The target is a PPC domain-containing protein from Bacteroidota, possibly one domain of it.

Target sequence: MEFEQDNELIVIRLWKDEEILSSLTEFCNSHQIKAGWISGIGAAEKIIAGYYDFIRKEYVWKEFEGVHEIVPLTGNISQIGEKVFLHLHINFTDHDLSSYGGHLKSAIVNPTLEVIVCKLTRPLVRFYDIETGLYLLKLSNNNI

Starting nanobody, numbered sequentially like the target: EVQLVESGGGLVQAGGSLRLSCVASGIDIEDDVMAWYRQPPGNERDWVATISGKSTYYADSVKGRFTVSRDNAKNTLYLQMNSLEPEDTATYYCWDTDSQIWGQGTLVTVSS

In silico complex, binder last:
């Protein structure tokens, strides 16, 4: 990957064959980014996206073959304990412009992905929620 | 608790071979997308290889020399490294995309 920073904004270009989730997570770890917003466009193959089954408290995953246009990749950067956690959703289209999407598990960049990270100065923290079976953001409702 | 533990690092001469292992516990890696990263001394951690199902992907610097594979029965990810060069000297880390965790790393030193 390659990147350039302008104040709180970081522009990242992922290269062909890089995996989106691992690459962006490593970037956040190496640069001490503990909270922020992610937005991106590009193309990928081997996309694995999922749907959370609320009753079973588990994801149902589907793998998509071929190269798809990403329209868009979006999500946030937070922490579970001291570990950086990326929560990403992806919308993507095939050659007929049929649209698919869900919670991103994995995708392999082909030929490029262009990402903007907007950093936050305070950590965002997630806690396990027994009712949903998910790690949910916990916000303080402080004054704006 | 989910853990990834790398092993098989060491000192090797240029042109030699090593096989790294990453043993997973607390998860089943059969369907997981997994990767190898490396951190050269004084540098950032660089992507090396990814395995997704039966598909494998490699950084240009290692294509044709390195092979990533998985043994589901042993819950283990491997990196076969052949034709090693001094530039391959790094700490090698295992990554699991589903759990978003790293292993602790294993040091590989390639001497001239």
């Amino acid at each position: 990957m390659e990147f350039e920073q302008d104040n709180e904004l970081i522009v990242i270009r992922l290269w062909k064959d890089e995996e989106i989730l691992s690459s962006l997570t490593e970037f956040c770890n190496s640069h001490q980014i503990k909270a922020g917003w992610i937005s991106g466009i590009g193309a990928a193959e081997k996309i694995i996206a999922g749907y959370y089954d609320f009753i079973r408290k588990e994801y149902v995953w589907k793998e998509f073959e071929g190269v798809h246009e990403i329209v868009p990749l979006t999500g946030n950067i937070s922490q579970i304990g001291e570990k950086v956690f990326l929560h990403l959703h992806i919308n993507f289209t095939d050659h007929d412009l049929s649209s698919y999407g869900g919670h991103l598990k994995s995708a392999i960049v082909n030929p490029t992905l262009e990402v903007i990270v907007c950093k936050l100065t305070r950590p965002l923290v997630r806690f396990y929620d027994i009712e949903t079976g998910l790690y949910l953001l916990k916000l303080s409702n402080n004054n704006i | 608790e989910v853990q990834l533990v790398e092993s098989g690092g060491g000192l090797v001469q240029a042109g030699g071979s090593l096989r790294l292992s990453c043993v997973a516990s607390g998860i089943d890696i059969e369907d997981d997308v997994m990767a190898w990263y490396r951190q050269p001394p004084g540098n950032e951690r660089d992507w090396v290889a990814t395995i997704s199902g039966k598909s494998t992907y490699y950084a240009d610097s290692v294509k044709g020399r390195f092979t990533v594979s998985r043994d589901n029965a042993k819950n283990t990810l491997y990196l076969q490294m052949n034709s090693l060069e001094p530039e391959d000297t790094a700490t090698y880390y295992c990554w699991d995309t589903d759990s978003q965790i790293w292993g602790q790393g294993t040091l590989v030193t390639v001497s001239s």

All structures here are computed, so every effect on binding is a prediction rather than a measurement.

The first mutant changes V to P at position 33, in the binder's CDR1, and is predicted to boost binding. V33 rests against target S106; proline keeps that contact and also reaches target I48, while binder D32 gains a salt bridge with target K105. The compact ring may both fit this surface and steady the loop. P33 is carried forward.

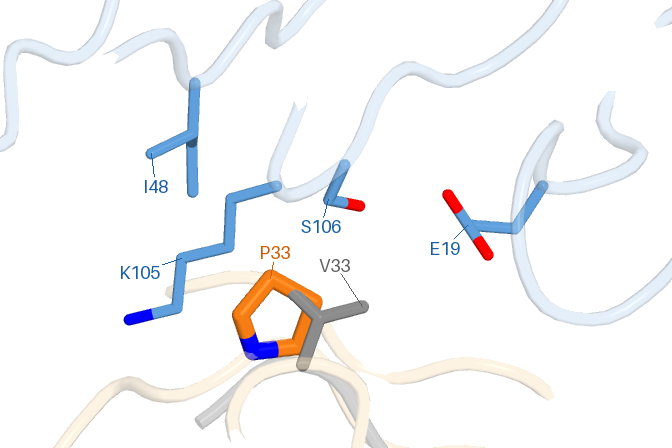
V to P at position 33 near target I48, K105 and S106, with the old side chain gray, the new one orange and target residues blue. Each close-up shows one of several predicted models, with close polar atoms joined by dashes; the description keeps to bonds found in a majority of the models.

Next door, D to Y at position 32 is strongly disfavored by the calculation. The aspartate pairs with target K105, whereas the mutant cannot be placed reliably on the target. Losing the charge, adding a bulky ring, or both could be responsible. D32 stays.

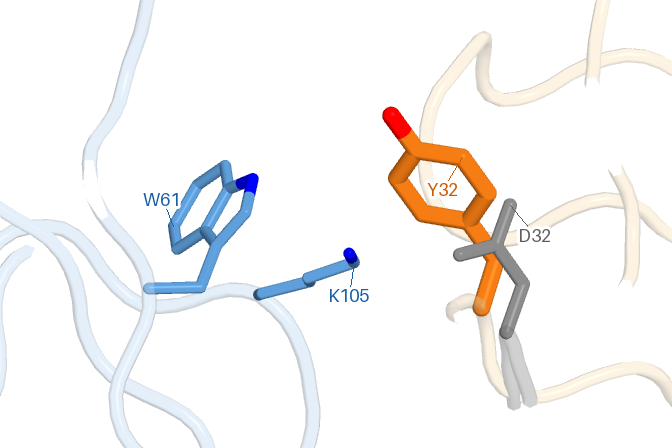
D to Y at position 32, with target W61 and K105.

Combining Y to R at position 57 (CDR2) with D to G at position 98 (CDR3) makes predicted affinity fall sharply. Y57 lies against target D17 and I108 and hydrogen-bonds to E45, and D98 forms a salt bridge with target K105. The mutant gives up both an aromatic ring and an acid, and no dependable complex emerges. Neither mutation can be blamed individually, and both are dropped.

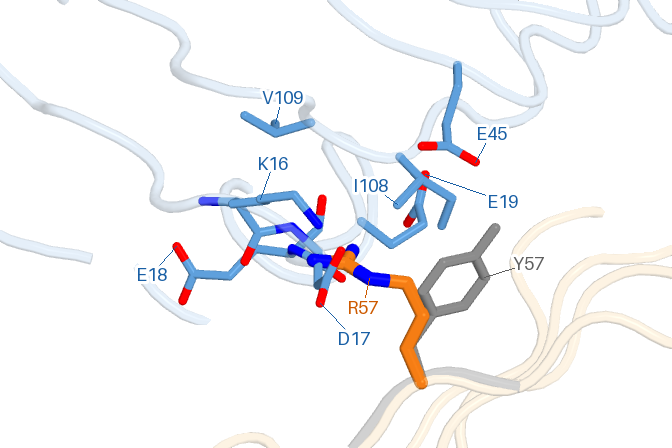
Y to R at position 57, superimposed on the earlier pose, near target D17, E45 and I108.

With P to F at position 33, the mutant is expected to reduce affinity greatly. Proline sits against target I48 and S106, but with phenylalanine the binding arrangement is uncertain. Since valine and proline are both accommodated, the site probably suits a small nonpolar side chain. P33 remains.

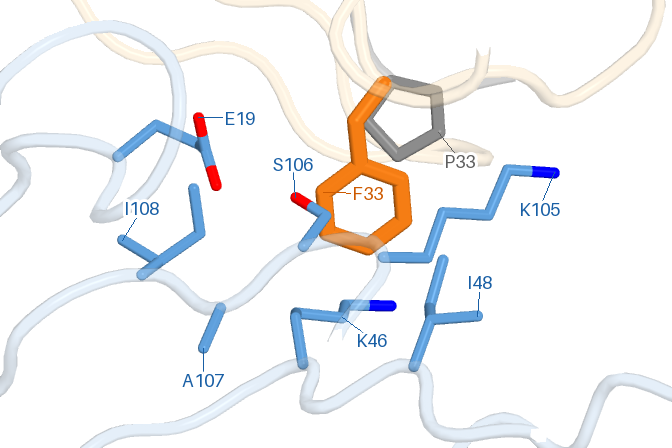
P to F at position 33, overlaid on the earlier pose, among target I48, K105 and S106.

In CDR3, T to E at position 97 is predicted to diminish binding. Threonine contacts target L21 and S106. Glutamate instead hydrogen-bonds to target S22 and lies against E19, bringing two negative charges together, and binder W95 loses its contact with target L21. Repulsion and lost packing plausibly outweigh the new hydrogen bond, and T97 is retained.

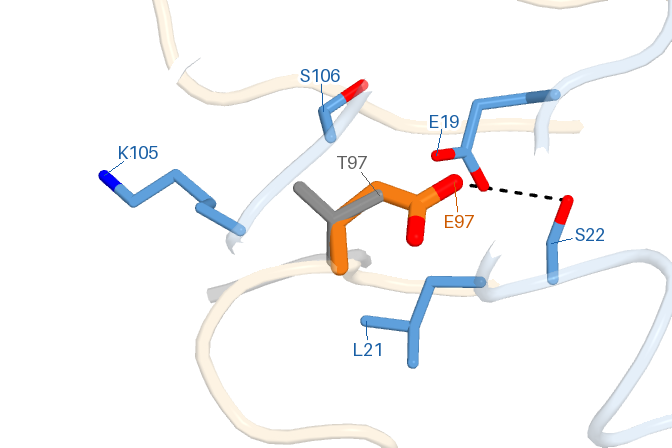
T to E at position 97, with target E19, L21, S22 and S106.

Predicted affinity falls steeply with D to H at position 32, and the mutation is discarded. Histidine is mostly neutral and cannot reproduce the aspartate's salt bridge to target K105, and the mutant has no well-defined placement. Like tyrosine, it trades a short acid for a ring, so charge and shape remain entangled as explanations.

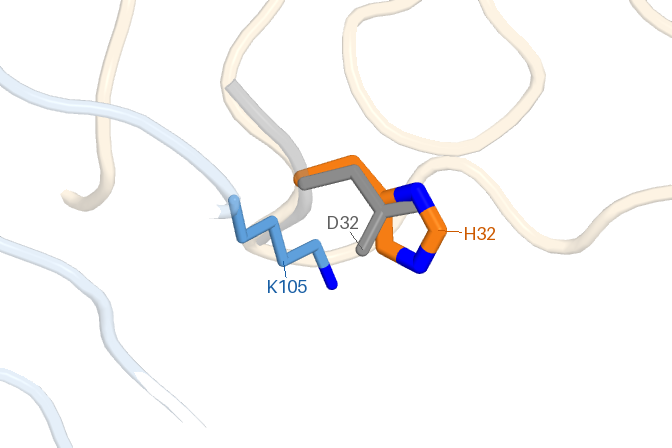
D to H at position 32 beside target K105.

Changing Y to M at position 57 is heavily disfavored by the calculation. Methionine has neither the flat ring that lies on target D17 and I108 nor the hydroxyl that can bond to E45. No trustworthy complex is obtained, suggesting that a flexible hydrophobic chain is a poor substitute. The best design so far keeps Y57.

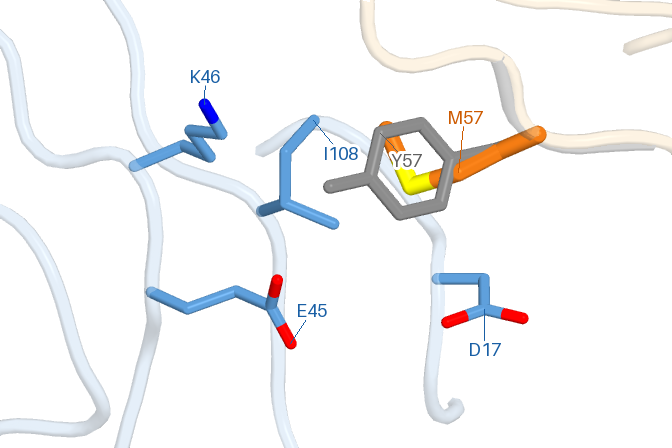
Y to M at position 57, placed on the earlier pose, near target D17, E45 and I108.

Y to F at position 57 is expected to reduce affinity. Without the hydroxyl, the hydrogen bond to target E45 is gone, and the nanobody shifts so that the ring leaves target D17 and I108 for K46 and E63. Binder Y37 gains a hydrogen bond to target E19 but loses one to the S23 backbone, and binder E44 comes close to the like-charged target E18. The binder's D32 and P33 also lose target K105 and S106, respectively. The exchange appears unprofitable here, and tyrosine stays.

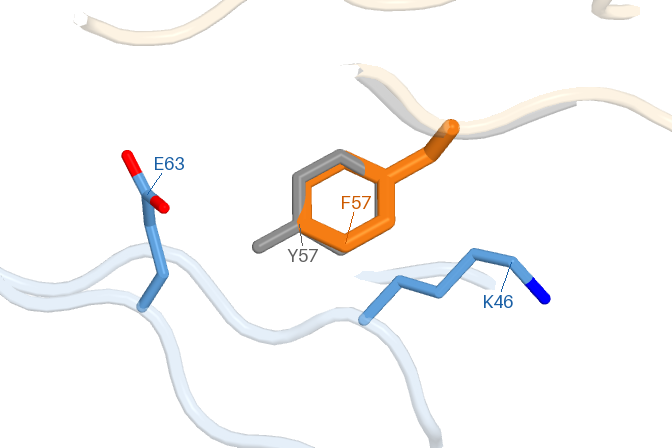
Y to F at position 57, with the old binder overlaid on the new pose, beside target K46 and E63.

For P to H at position 33, the calculation predicts greatly diminished binding. Proline's contacts with target I48 and S106 give way to an unresolved arrangement. Histidine is polar and phenylalanine is not, so their shared bulk is a likely problem. Proline is kept.

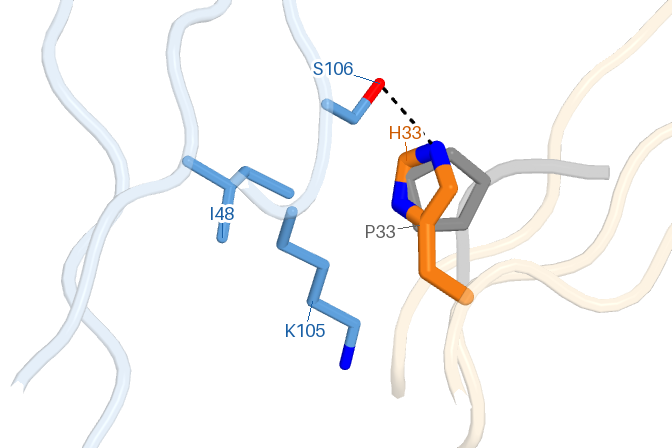
P to H at position 33, with target I48, K105 and S106.

Predicted affinity rises with S to G at position 52, in CDR2. Serine only grazes target K46 and I48, and glycine just brushes I48 and E63, so the position's own contacts explain little. The nanobody, however, moves. The backbone of binder D31 hydrogen-bonds to target W61, binder P33 leaves target S106 and meets W61, and binder Y37 trades its bond to the target S23 backbone for one to E19. Removing the side chain may let CDR2 settle closer. The salt bridge from binder D32 to target K105 is lost, so it is evidently dispensable in this pose. This mutant, with P33 and G52, becomes the best design so far.

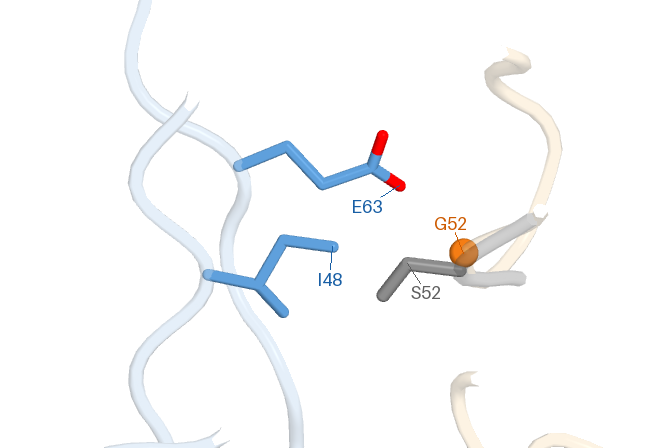
S to G at position 52, with the old binder superimposed on the new pose, near target I48 and E63.

The neighboring mutation, G to K at position 53, is expected to reduce affinity substantially. The glycine backbone hydrogen-bonds to target E63. Although lysine might seem a natural partner for that acid, the mutant finds no convincing position on the target. The loop may need glycine's small size or backbone freedom, and G53 is retained.

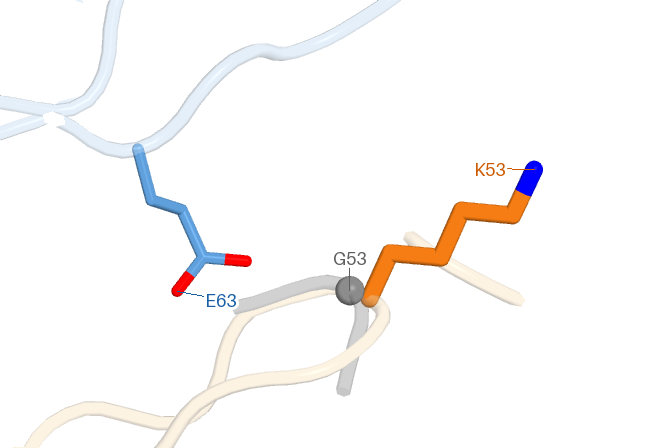
G to K at position 53, overlaid on the earlier pose, beside target E63.

Also in CDR2, S to R at position 55 is predicted to diminish binding markedly and is set aside. Serine hydrogen-bonds to target E63, while the arginine mutant yields no reliable complex. A long side chain may be unable to keep this close-range bond, despite its complementary charge.

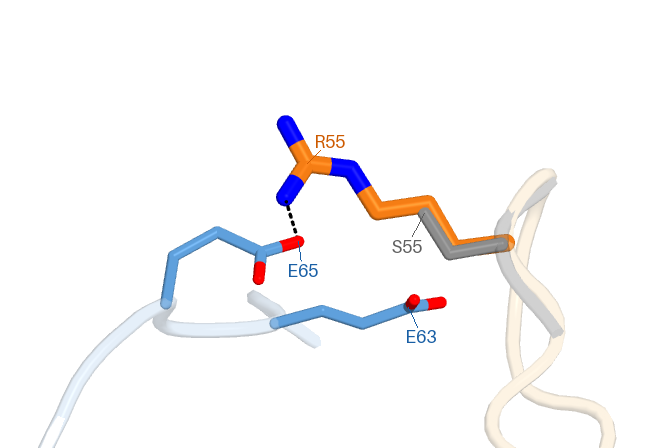
S to R at position 55, with target E63 and E65.

The calculation strongly disfavors S to N at position 55 together with Q to R at position 100. S55 bonds to target E63, and Q100, in CDR3, nestles against target L21, F85 and L86 while hydrogen-bonding to T25 and the L86 backbone. The mutant's placement is uncertain. Arginine could be too long and too charged for that largely nonpolar site, but the pair does not isolate its effect. Neither mutation is kept.

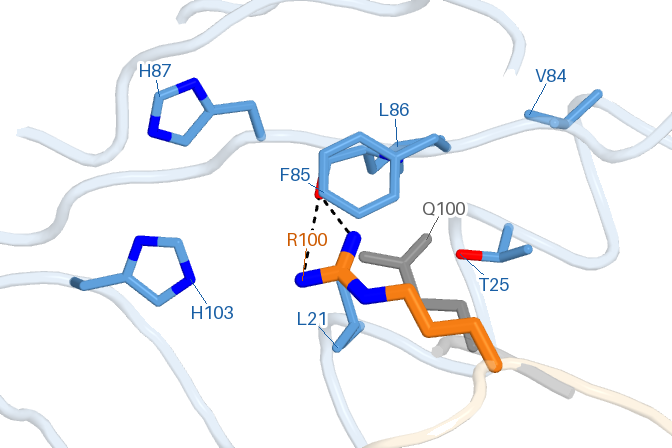
Q to R at position 100 among target L21, T25, F85 and L86.

Changing G to E at position 52 sends predicted affinity sharply down. Glycine lies just within reach of target I48 and E63, and with glutamate no credible binding arrangement is found. Added bulk and an acid near E63 are both plausible penalties, consistent with glycine's advantage over serine. G52 stays.

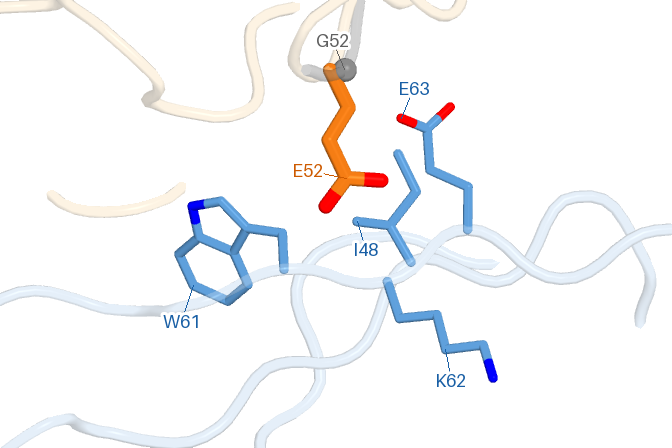
G to E at position 52, superimposed on the earlier pose, near target I48, W61 and E63.

Pairing S to N at position 55 with Y to F at position 57 is expected to enhance affinity. Asparagine keeps serine's hydrogen bond to target E63 and adds a backbone hydrogen bond and packing against that residue. Y57, which in the shifted pose contacts target K46 and E63 and bonds to E63, loses that bond as phenylalanine but reaches I48. The two may divide the polar and nonpolar roles more effectively, though neither can be credited alone. Both appeared in disfavored mutants earlier, so context seems to matter. Both are carried forward.

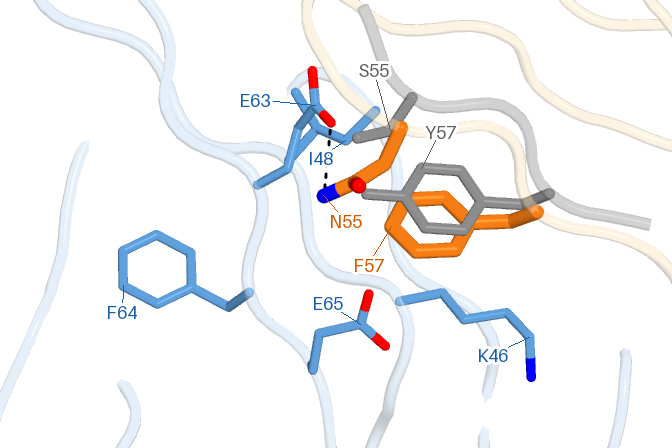
Y to F at position 57 and S to N at position 55, with target K46, I48 and E63.

This mutant is the best design overall, carrying P33, G52, N55 and F57. It is strongly favored over the starting nanobody by the calculation, although its modeled interface is only moderately certain.

Final sequence: EVQLVESGGGLVQAGGSLRLSCVASGIDIEDDPMAWYRQPPGNERDWVATIGGKNTFYADSVKGRFTVSRDNAKNTLYLQMNSLEPEDTATYYCWDTDSQIWGQGTLVTVSS

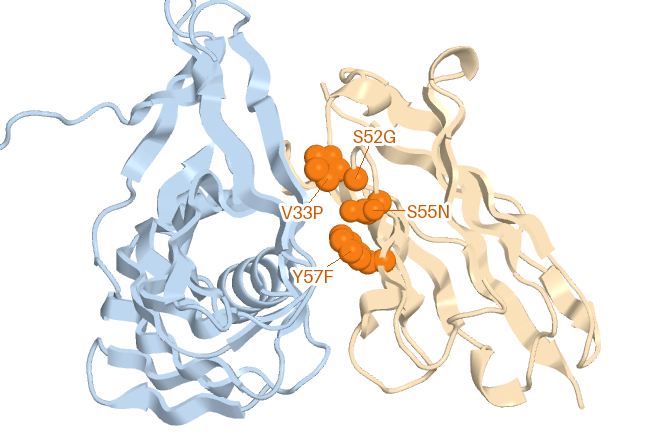
The whole final complex, with the target pale blue, the binder pale orange and side chains that differ from the start as orange spheres.

Against this target, the predictions favor a compact CDR2 close to target E63: glycine at binder positions 52 and 53, backbone hydrogen bonds from positions 53 to 55, and a short polar side chain at 55. Position 57 suits an aromatic ring, with phenylalanine against target K46, I48 and E63 favored in the company of G52 and N55. Position 33 suits a small nonpolar residue, preferably proline, against target I48, W61 and K105.

In CDR3, the modeled interface rests on W95 against target L21, S22 and T25, a small neutral T97 and an acidic D98 at target K105, and Q100 against target L21 and F85, bonding to the L86 backbone. Binder I101 contacts target K83. The framework adds Y37 at target E19 and S22, W47 at K46 and I108, and W102 at S22 and E26. Of these binder positions, only 97 is varied alone, so the others' importance is inferred mainly from contacts.

The predictions argue against bulky rings at binder positions 32 and 33, methionine at 57, glutamate at 52 or 97 near the target's own acids, and long basic side chains at 53 or 55. Around target E63, close fit appears to matter more than opposite charge.